Biochemist: The target is the bacterial queuosine biosynthesis protein QueD: MSDATIFVRFTFAGFHRWAGAPAGRSYLADRHRHLFHVEVRMQVAHDDREVEFHDLQDEARVIFEAFSVNGHFGSHSCEMLGRELGSALVEHYQRPVSVIVSEDGECGAQVEVAPA

Our starting design is a 66-residue minibinder: MRTLKHINDTFDIALGIMVRFLYANLEDADSGEEIEQVVKDFEEDLKKLEKRHKERKENLLKRLRQ

Predicted starting complex, target first:
Amino acid sequence: MSDATIFVRFTFAGFHRWAGAPAGRSYLADRHRHLFHVEVRMQVAHDDREVEFHDLQDEARVIFEAFSVNGHFGSHSCEMLGRELGSALVEHYQRPVSVIVSEDGECGAQVEVAPA
Amino acid sequence: MRTLKHINDTFDIALGIMVRFLYANLEDADSGEEIEQVVKDFEEDLKKLEKRHKERKENLLKRLRQ
């Protein structure tokens, strides 16, 4: 493996903790929505574009979105989301992955996941 | 076929996650109305996933033709 690490970033507009909205009103649900900022870091085998950035970004986005139900992440913490995404990517690439999940770019969690 | 394998593996992983949440949400549902909503949400999310999957395969074909 090279000592180089690539990274990709994306955002996803989602909702965290739906139940606060009385009578199911969507405008009350907006008070609990977040713009999630997701970053994935991955070591590469060599420096000549071994992993294409946009492929990794797109894969990570598809997987991250799958943890939502109609845009709602329920009670999942940033730590849980980061671990789930990281674990899925490690299964995919069989190498260590670092994932940062933040709410609104202001606070969040970083999770390191490695192959078993 | 590394890129095709990655596209298909991503779909399989995402679908597996969605099915896991479907079962968990059905277990937590307390009424027929809640069950119907859980299934409806899953169907909508599945349609989005299938559309994204088709688009990702189409984009691969475009890159191979260039």

Where do they meet?

Structural biologist: All structures and binding outcomes here are predictions from modeled complexes, not measurements. The site is mostly helical. The binder's first helix lies against the target's V62, I63, A66, F67 and H92. Its second runs from the target's loop at V69 and N70 past acidic E65, D58 and D55.

Biochemist: Take T10Q/I17W, in the first helix. T10 rests on target E59, V62 and I63, and I17 on A66 and F67. Does this tend to improve or spoil binding?

Structural biologist: It is predicted to spoil it badly, leaving no reliable pose. A longer polar side chain or a bulky ring may not fit this closely packed face.

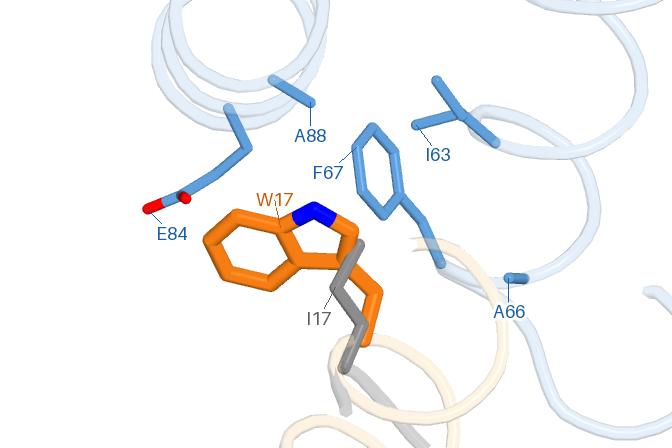
I17W near target A66 and F67, with the old side chain gray, the new one orange and target residues blue. These views use one predicted model apiece and draw its polar contacts as dashes; a bond that most other predictions lack is treated as absent in the text.

Biochemist: In that helix, H6 grazes target E59, H92 and Y93, while F21 lies against F67. How does H6S/F21N compare with the starting design?

Structural biologist: It probably outperforms it, becoming the best design so far. S6 hydrogen-bonds to target E59, while N21 only brushes A66 and F67. The new bond may outweigh the lost aromatic packing.

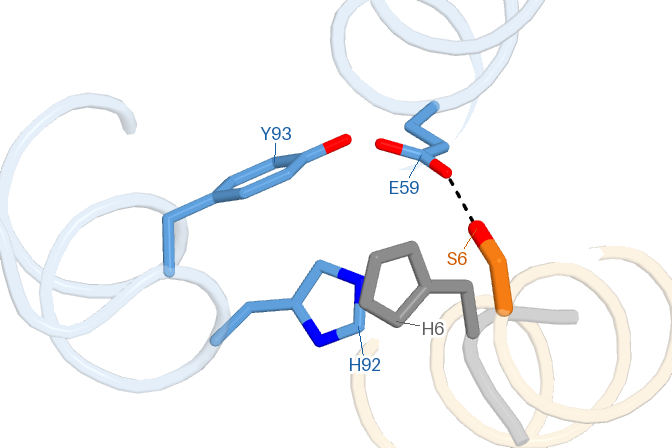
H6S beside target E59, H92 and Y93.

Biochemist: S6 bonds to target E59; in the second helix, D41 touches V69, E44 bonds to N70 and R63 pairs with D55. Is binding worse or better with S6A/D41Q/E44R/R63H?

Structural biologist: Much worse, most likely. Q41 contacts target V69 and N70, but the other three lose their partners. Giving up hydrogen bonds and a salt bridge together plausibly explains it.

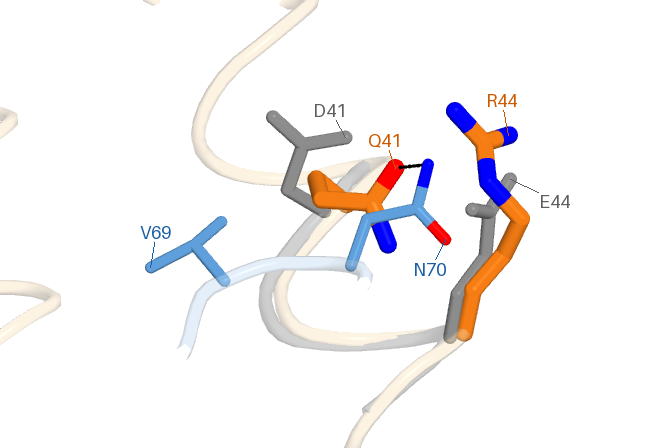
D41Q/E44R beside target V69 and N70.

Biochemist: I17 sits on target A66 and F67, and R20 now just skims F67 and E84. Does I17M/R20Y sacrifice binding strength?

Structural biologist: Yes, predicted strength falls. M17 keeps both partners, but Y20 finds none, and binder I13 leaves target H92. Despite gains at binder S6 and N21, losing the positive charge near target E84 may hurt.

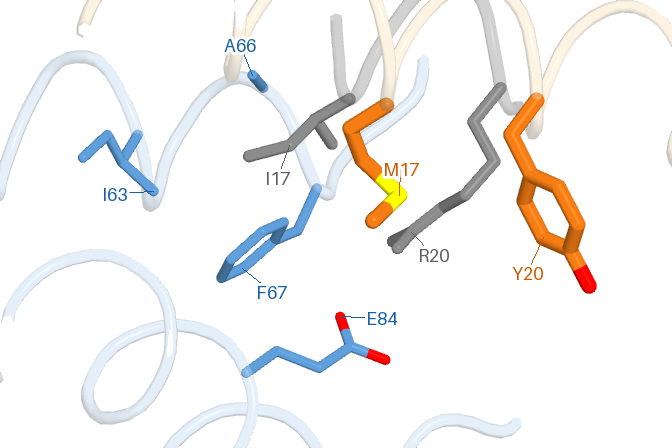
I17M/R20Y near target A66, F67 and E84.

Biochemist: R20 has those same light contacts, and N25 grazes target V69. Would R20F/N25T improve or spoil binding?

Structural biologist: In the model it spoils it. Neither replacement holds a contact, and binder R52 ends up near target R61. That repulsion could contribute, as could again removing the arginine.

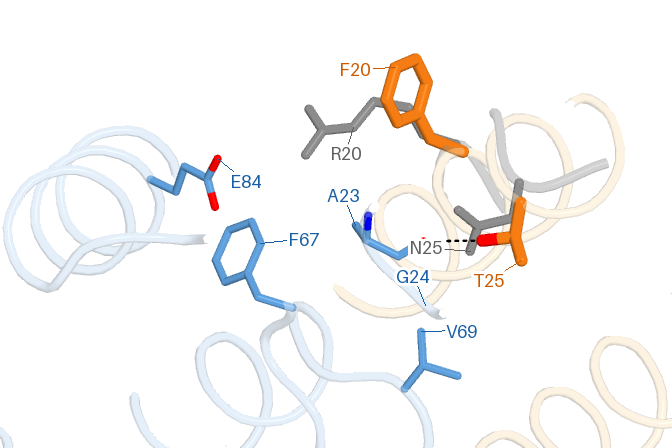
R20F/N25T near target F67, V69 and E84.

Biochemist: D9 leans on target H92, and A14 barely reaches V62 and A66. How does D9E/A14I compare with the best design so far?

Structural biologist: It probably underperforms. E9 loosens on target H92, while I14 contacts V62, I63 and A66. However, binder S6, T10 and M18 each lose a contact, suggesting that the extra bulk displaces neighbors.

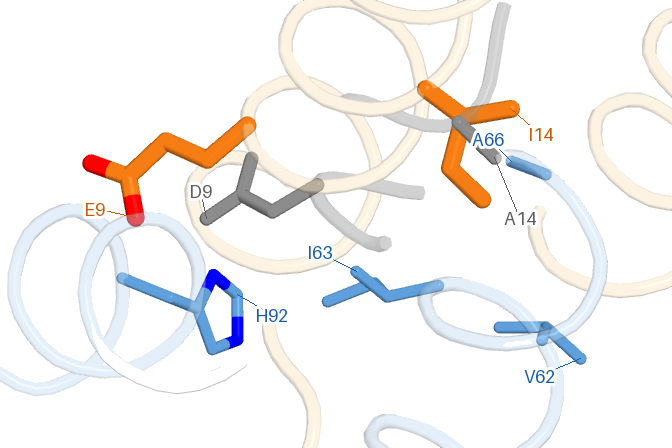
D9E/A14I against target V62, I63, A66 and H92.

Biochemist: I17 covers target A66 and F67, R20 skims F67 and E84, K48 bonds to N70, and R63 pairs with D55. Is I17D/R20A/K48I/R63K worse or better?

Structural biologist: Far worse, most likely, with no dependable pose. Burying aspartate against a hydrophobic patch is a plausible cause, though the mutations cannot be separated.

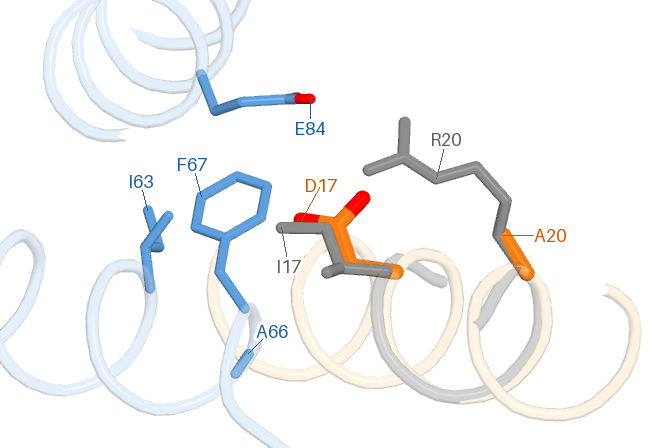
I17D/R20A, laid onto the earlier design's pose, near target A66, F67 and E84.

Biochemist: T3, in the N-terminal loop, grazes target D55, and T10 sits on E59, V62 and I63. Does T3K/T10K sacrifice strength?

Structural biologist: Yes, heavily by prediction, and no convincing pose emerges. Lysine might seem suited to an acidic target, but position 10 also faces hydrophobic side chains, where a charge is probably costly.

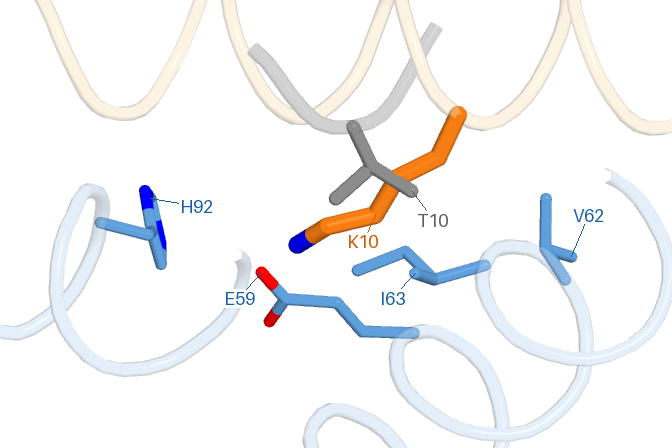
T10K near target E59, V62, I63 and H92.

Biochemist: With T3 near target D55 and K48 bonded to N70, does T3E/K48E improve or spoil binding?

Structural biologist: It is expected to spoil it. Neither glutamate keeps a steady contact. Both add negative charge near acidic target residues, D55 and E65, so repulsion is a reasonable inference.

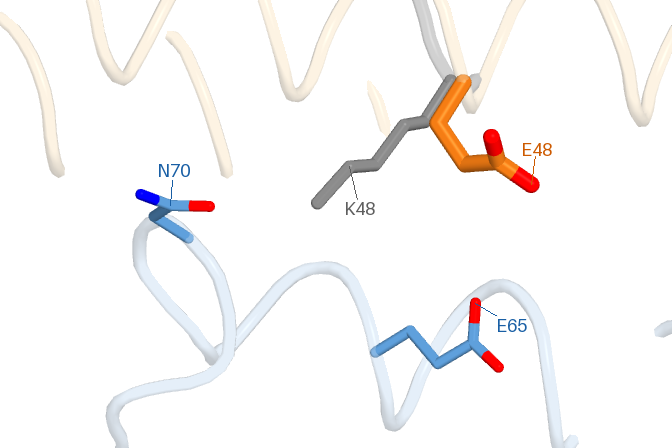
K48E near target E65 and N70.

Biochemist: S6 bonds to target E59, D9 touches H92, T10 contacts E59, V62 and I63, and K48 bonds to N70. How does S6R/D9K/T10N/K48L compare?

Structural biologist: It probably falls far behind. R6 gains salt bridges to target D55 and E59, but N10 keeps only E59, K9 hardly reaches H92 and L48 has no partner. The bridges apparently cannot repay the lost packing and hydrogen bonding.

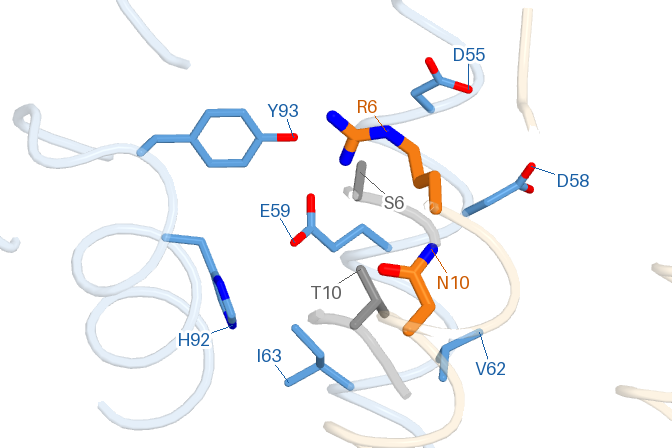
S6R/T10N near target D55, E59, V62 and I63.

Biochemist: I13 nestles against target I63 and H92, and A14 lies just off V62 and A66. Is binding worse or better with I13Q/A14Y?

Structural biologist: Much worse, most likely; the model finds no trustworthy pose. Glutamine may weaken a hydrophobic anchor, and tyrosine may be too large for alanine's space.

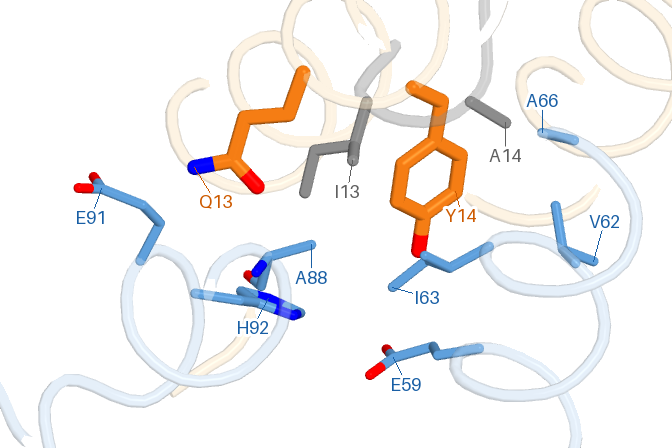
I13Q/A14Y near target V62, I63, A66 and H92.

Biochemist: N21 brushes target A66 and F67, N25 brushes V69, R56 skims D55, D58 and E59, and R63 pairs with D55. Does N21D/N25D/R56E/R63P sacrifice strength?

Structural biologist: Yes, the predicted loss is large, and the pose becomes uncertain. The binder turns more negative against an acidic surface, and proline may disrupt the second helix's end.

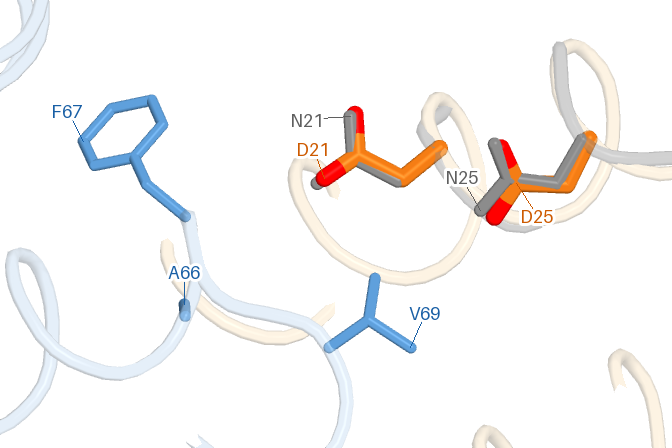
N21D/N25D, laid onto the earlier design's pose, near target A66, F67 and V69.

Biochemist: R2, in the N-terminal loop, has no stable partner, and E44 bonds to target N70. Does R2N/E44N improve or spoil binding?

Structural biologist: It seems to do neither in the model, so we leave it behind. N2 hydrogen-bonds to target D55 while N44 loses N70, perhaps an even trade.

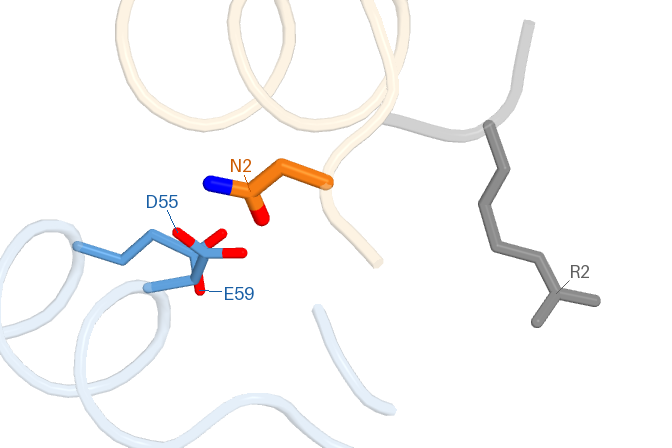
R2N near target D55 and E59, with the old binder laid onto the new pose.

Biochemist: T10 still contacts target E59, V62 and I63, and K48 bonds to N70. How does T10V/K48R compare with the best design so far?

Structural biologist: It probably outperforms it, and we carry both forward. V10 keeps those contacts and adds target H92, which binder D9 releases. R48 retains N70 and gains a salt bridge to E65. Valine offers threonine's shape without the hydroxyl, and arginine can span two partners, so either could help.

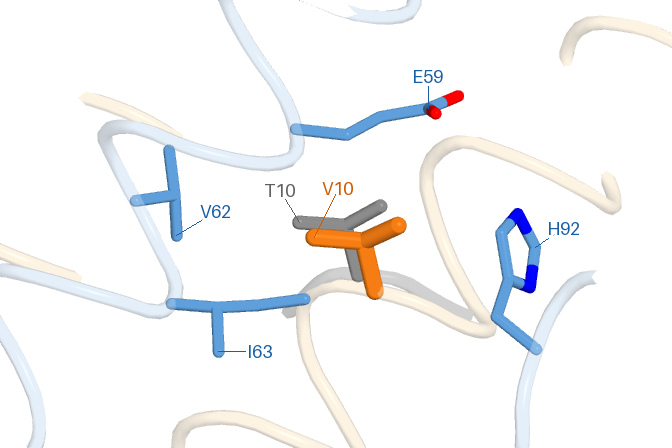
T10V against target E59, V62, I63 and H92.

Biochemist: T3 now has no steady partner, A14 skims target V62 and A66, M18 rests on A66, and N21 brushes A66 and F67. Is T3K/A14I/M18L/N21F worse or better?

Structural biologist: Worse, most likely. K3 pairs with target D55, I14 contacts V62, I63 and A66, and F21 reaches F67, H72 and F73. But the pose shifts: L18 barely meets A66, and binder I13, I17 and D41 each lose a contact. Added bulk may push the helix out of place.

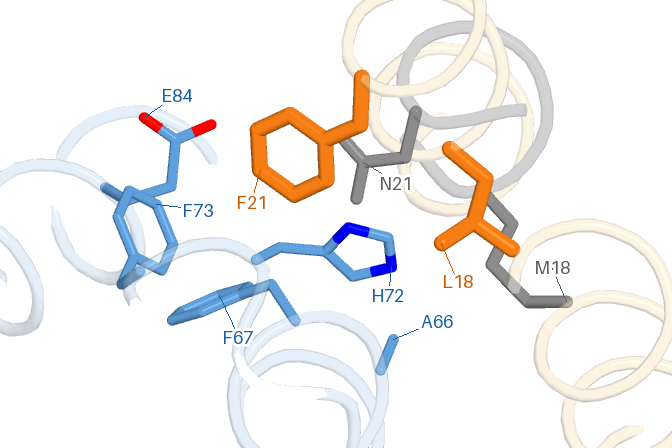
M18L/N21F near target A66, F67, H72 and F73.

Biochemist: E44 bonds to target N70, and R56 grazes D58, E59 and V62. Does E44R/R56Y sacrifice strength?

Structural biologist: No, predicted strength is preserved, though this candidate is not adopted. R44 rests against target N70 and Y56 against D58. Hydrogen bonds to N70 disappear while binder R20 pairs with target E84, so the changes may cancel.

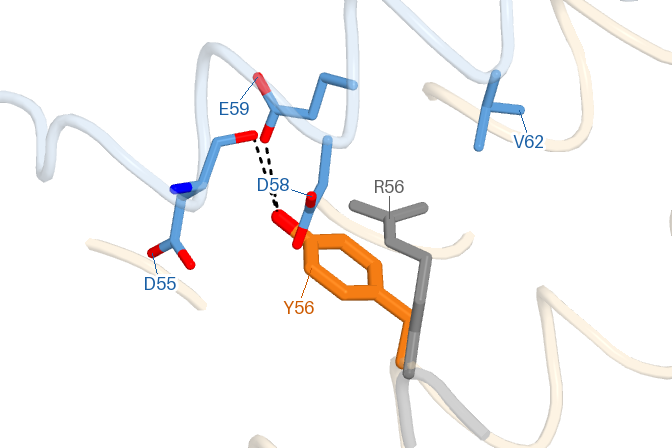
R56Y near target D55, D58, E59 and V62.

Biochemist: M1 and the second helix's E36 lack steady contacts, R2 grazes target E50, and M18 rests on A66. Does M1H/R2Q/M18L/E36D improve or spoil binding?

Structural biologist: It is predicted to improve it, giving a new best design so far. H1 brushes target E50, Q2 settles against D55, L18 keeps A66 and D36 stays free. Binder R20 also pairs with target E84, and N21 reaches V69. These small gains may add up, but no single mutation can be credited.

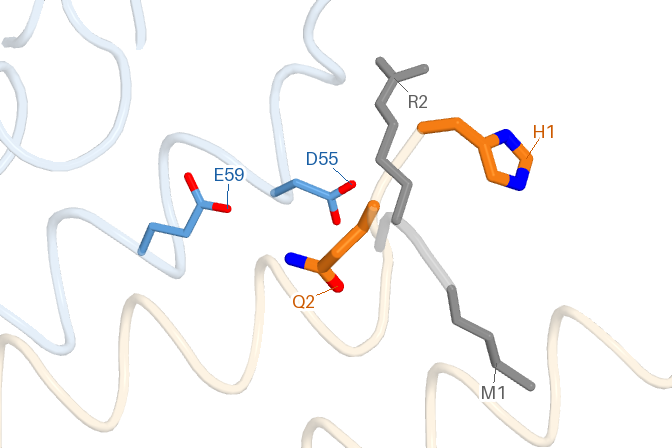
M1H/R2Q near target D55 and E59, with the old binder laid onto the new pose.

Biochemist: L18 sits on target A66, and L49, in the second helix, just reaches V62. How does L18I/L49F compare?

Structural biologist: It probably underperforms. F49 contacts target V62, E65 and A66, but I18 loosens on A66, binder I13 leaves H92 and R48 loses N70. The ring, or isoleucine's different branching, may disturb the fit.

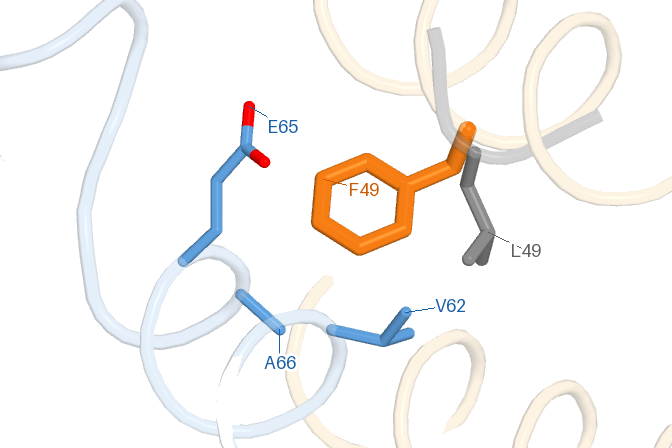
L49F beside target V62, E65 and A66.

Biochemist: Which design comes out best overall?

Structural biologist: The one carrying M1H/R2Q/H6S/T10V/M18L/F21N/E36D/K48R, predicted to bind far better than the start, with a confidently modeled interface: HQTLKSINDVFDIALGILVRNLYANLEDADSGEEIDQVVKDFEEDLKRLEKRHKERKENLLKRLRQ

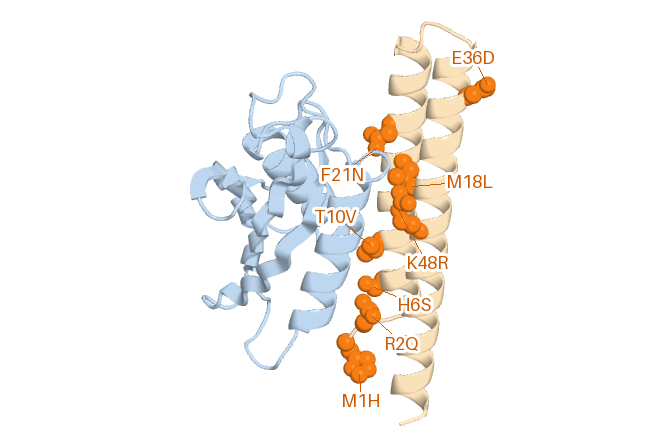
The final complex, with the target pale blue, the binder pale orange and side chains differing from the start as orange spheres.

Biochemist: So what does this target want from a binder?

Structural biologist: The predictions favor a compact aliphatic stripe on the first helix: binder V10, I13, I17 and L18 covering target V62, I63, A66, F67 and H92, with a small residue at 14. At its ends, they favor small polar residues, with binder S6 bonding to target E59 and H92, and N21 to the backbone of A66.

Around that core, they favor arginines at binder positions 20, 48 and 63, pairing with target E84, E65 and D55, and hydrogen-bonding side chains at 41, 45 and 48 around target N70. Binder positions 44 and 56 seem more tolerant.

Since mutations always came in groups, these preferences are inferences. The predictions argue against long polar or charged side chains at 10, 13 and 17, extra bulk at 14 or 49, aromatics at 20, and added negative charge facing the target's acidic residues. New contacts seem to help little when they cost the existing core its fit.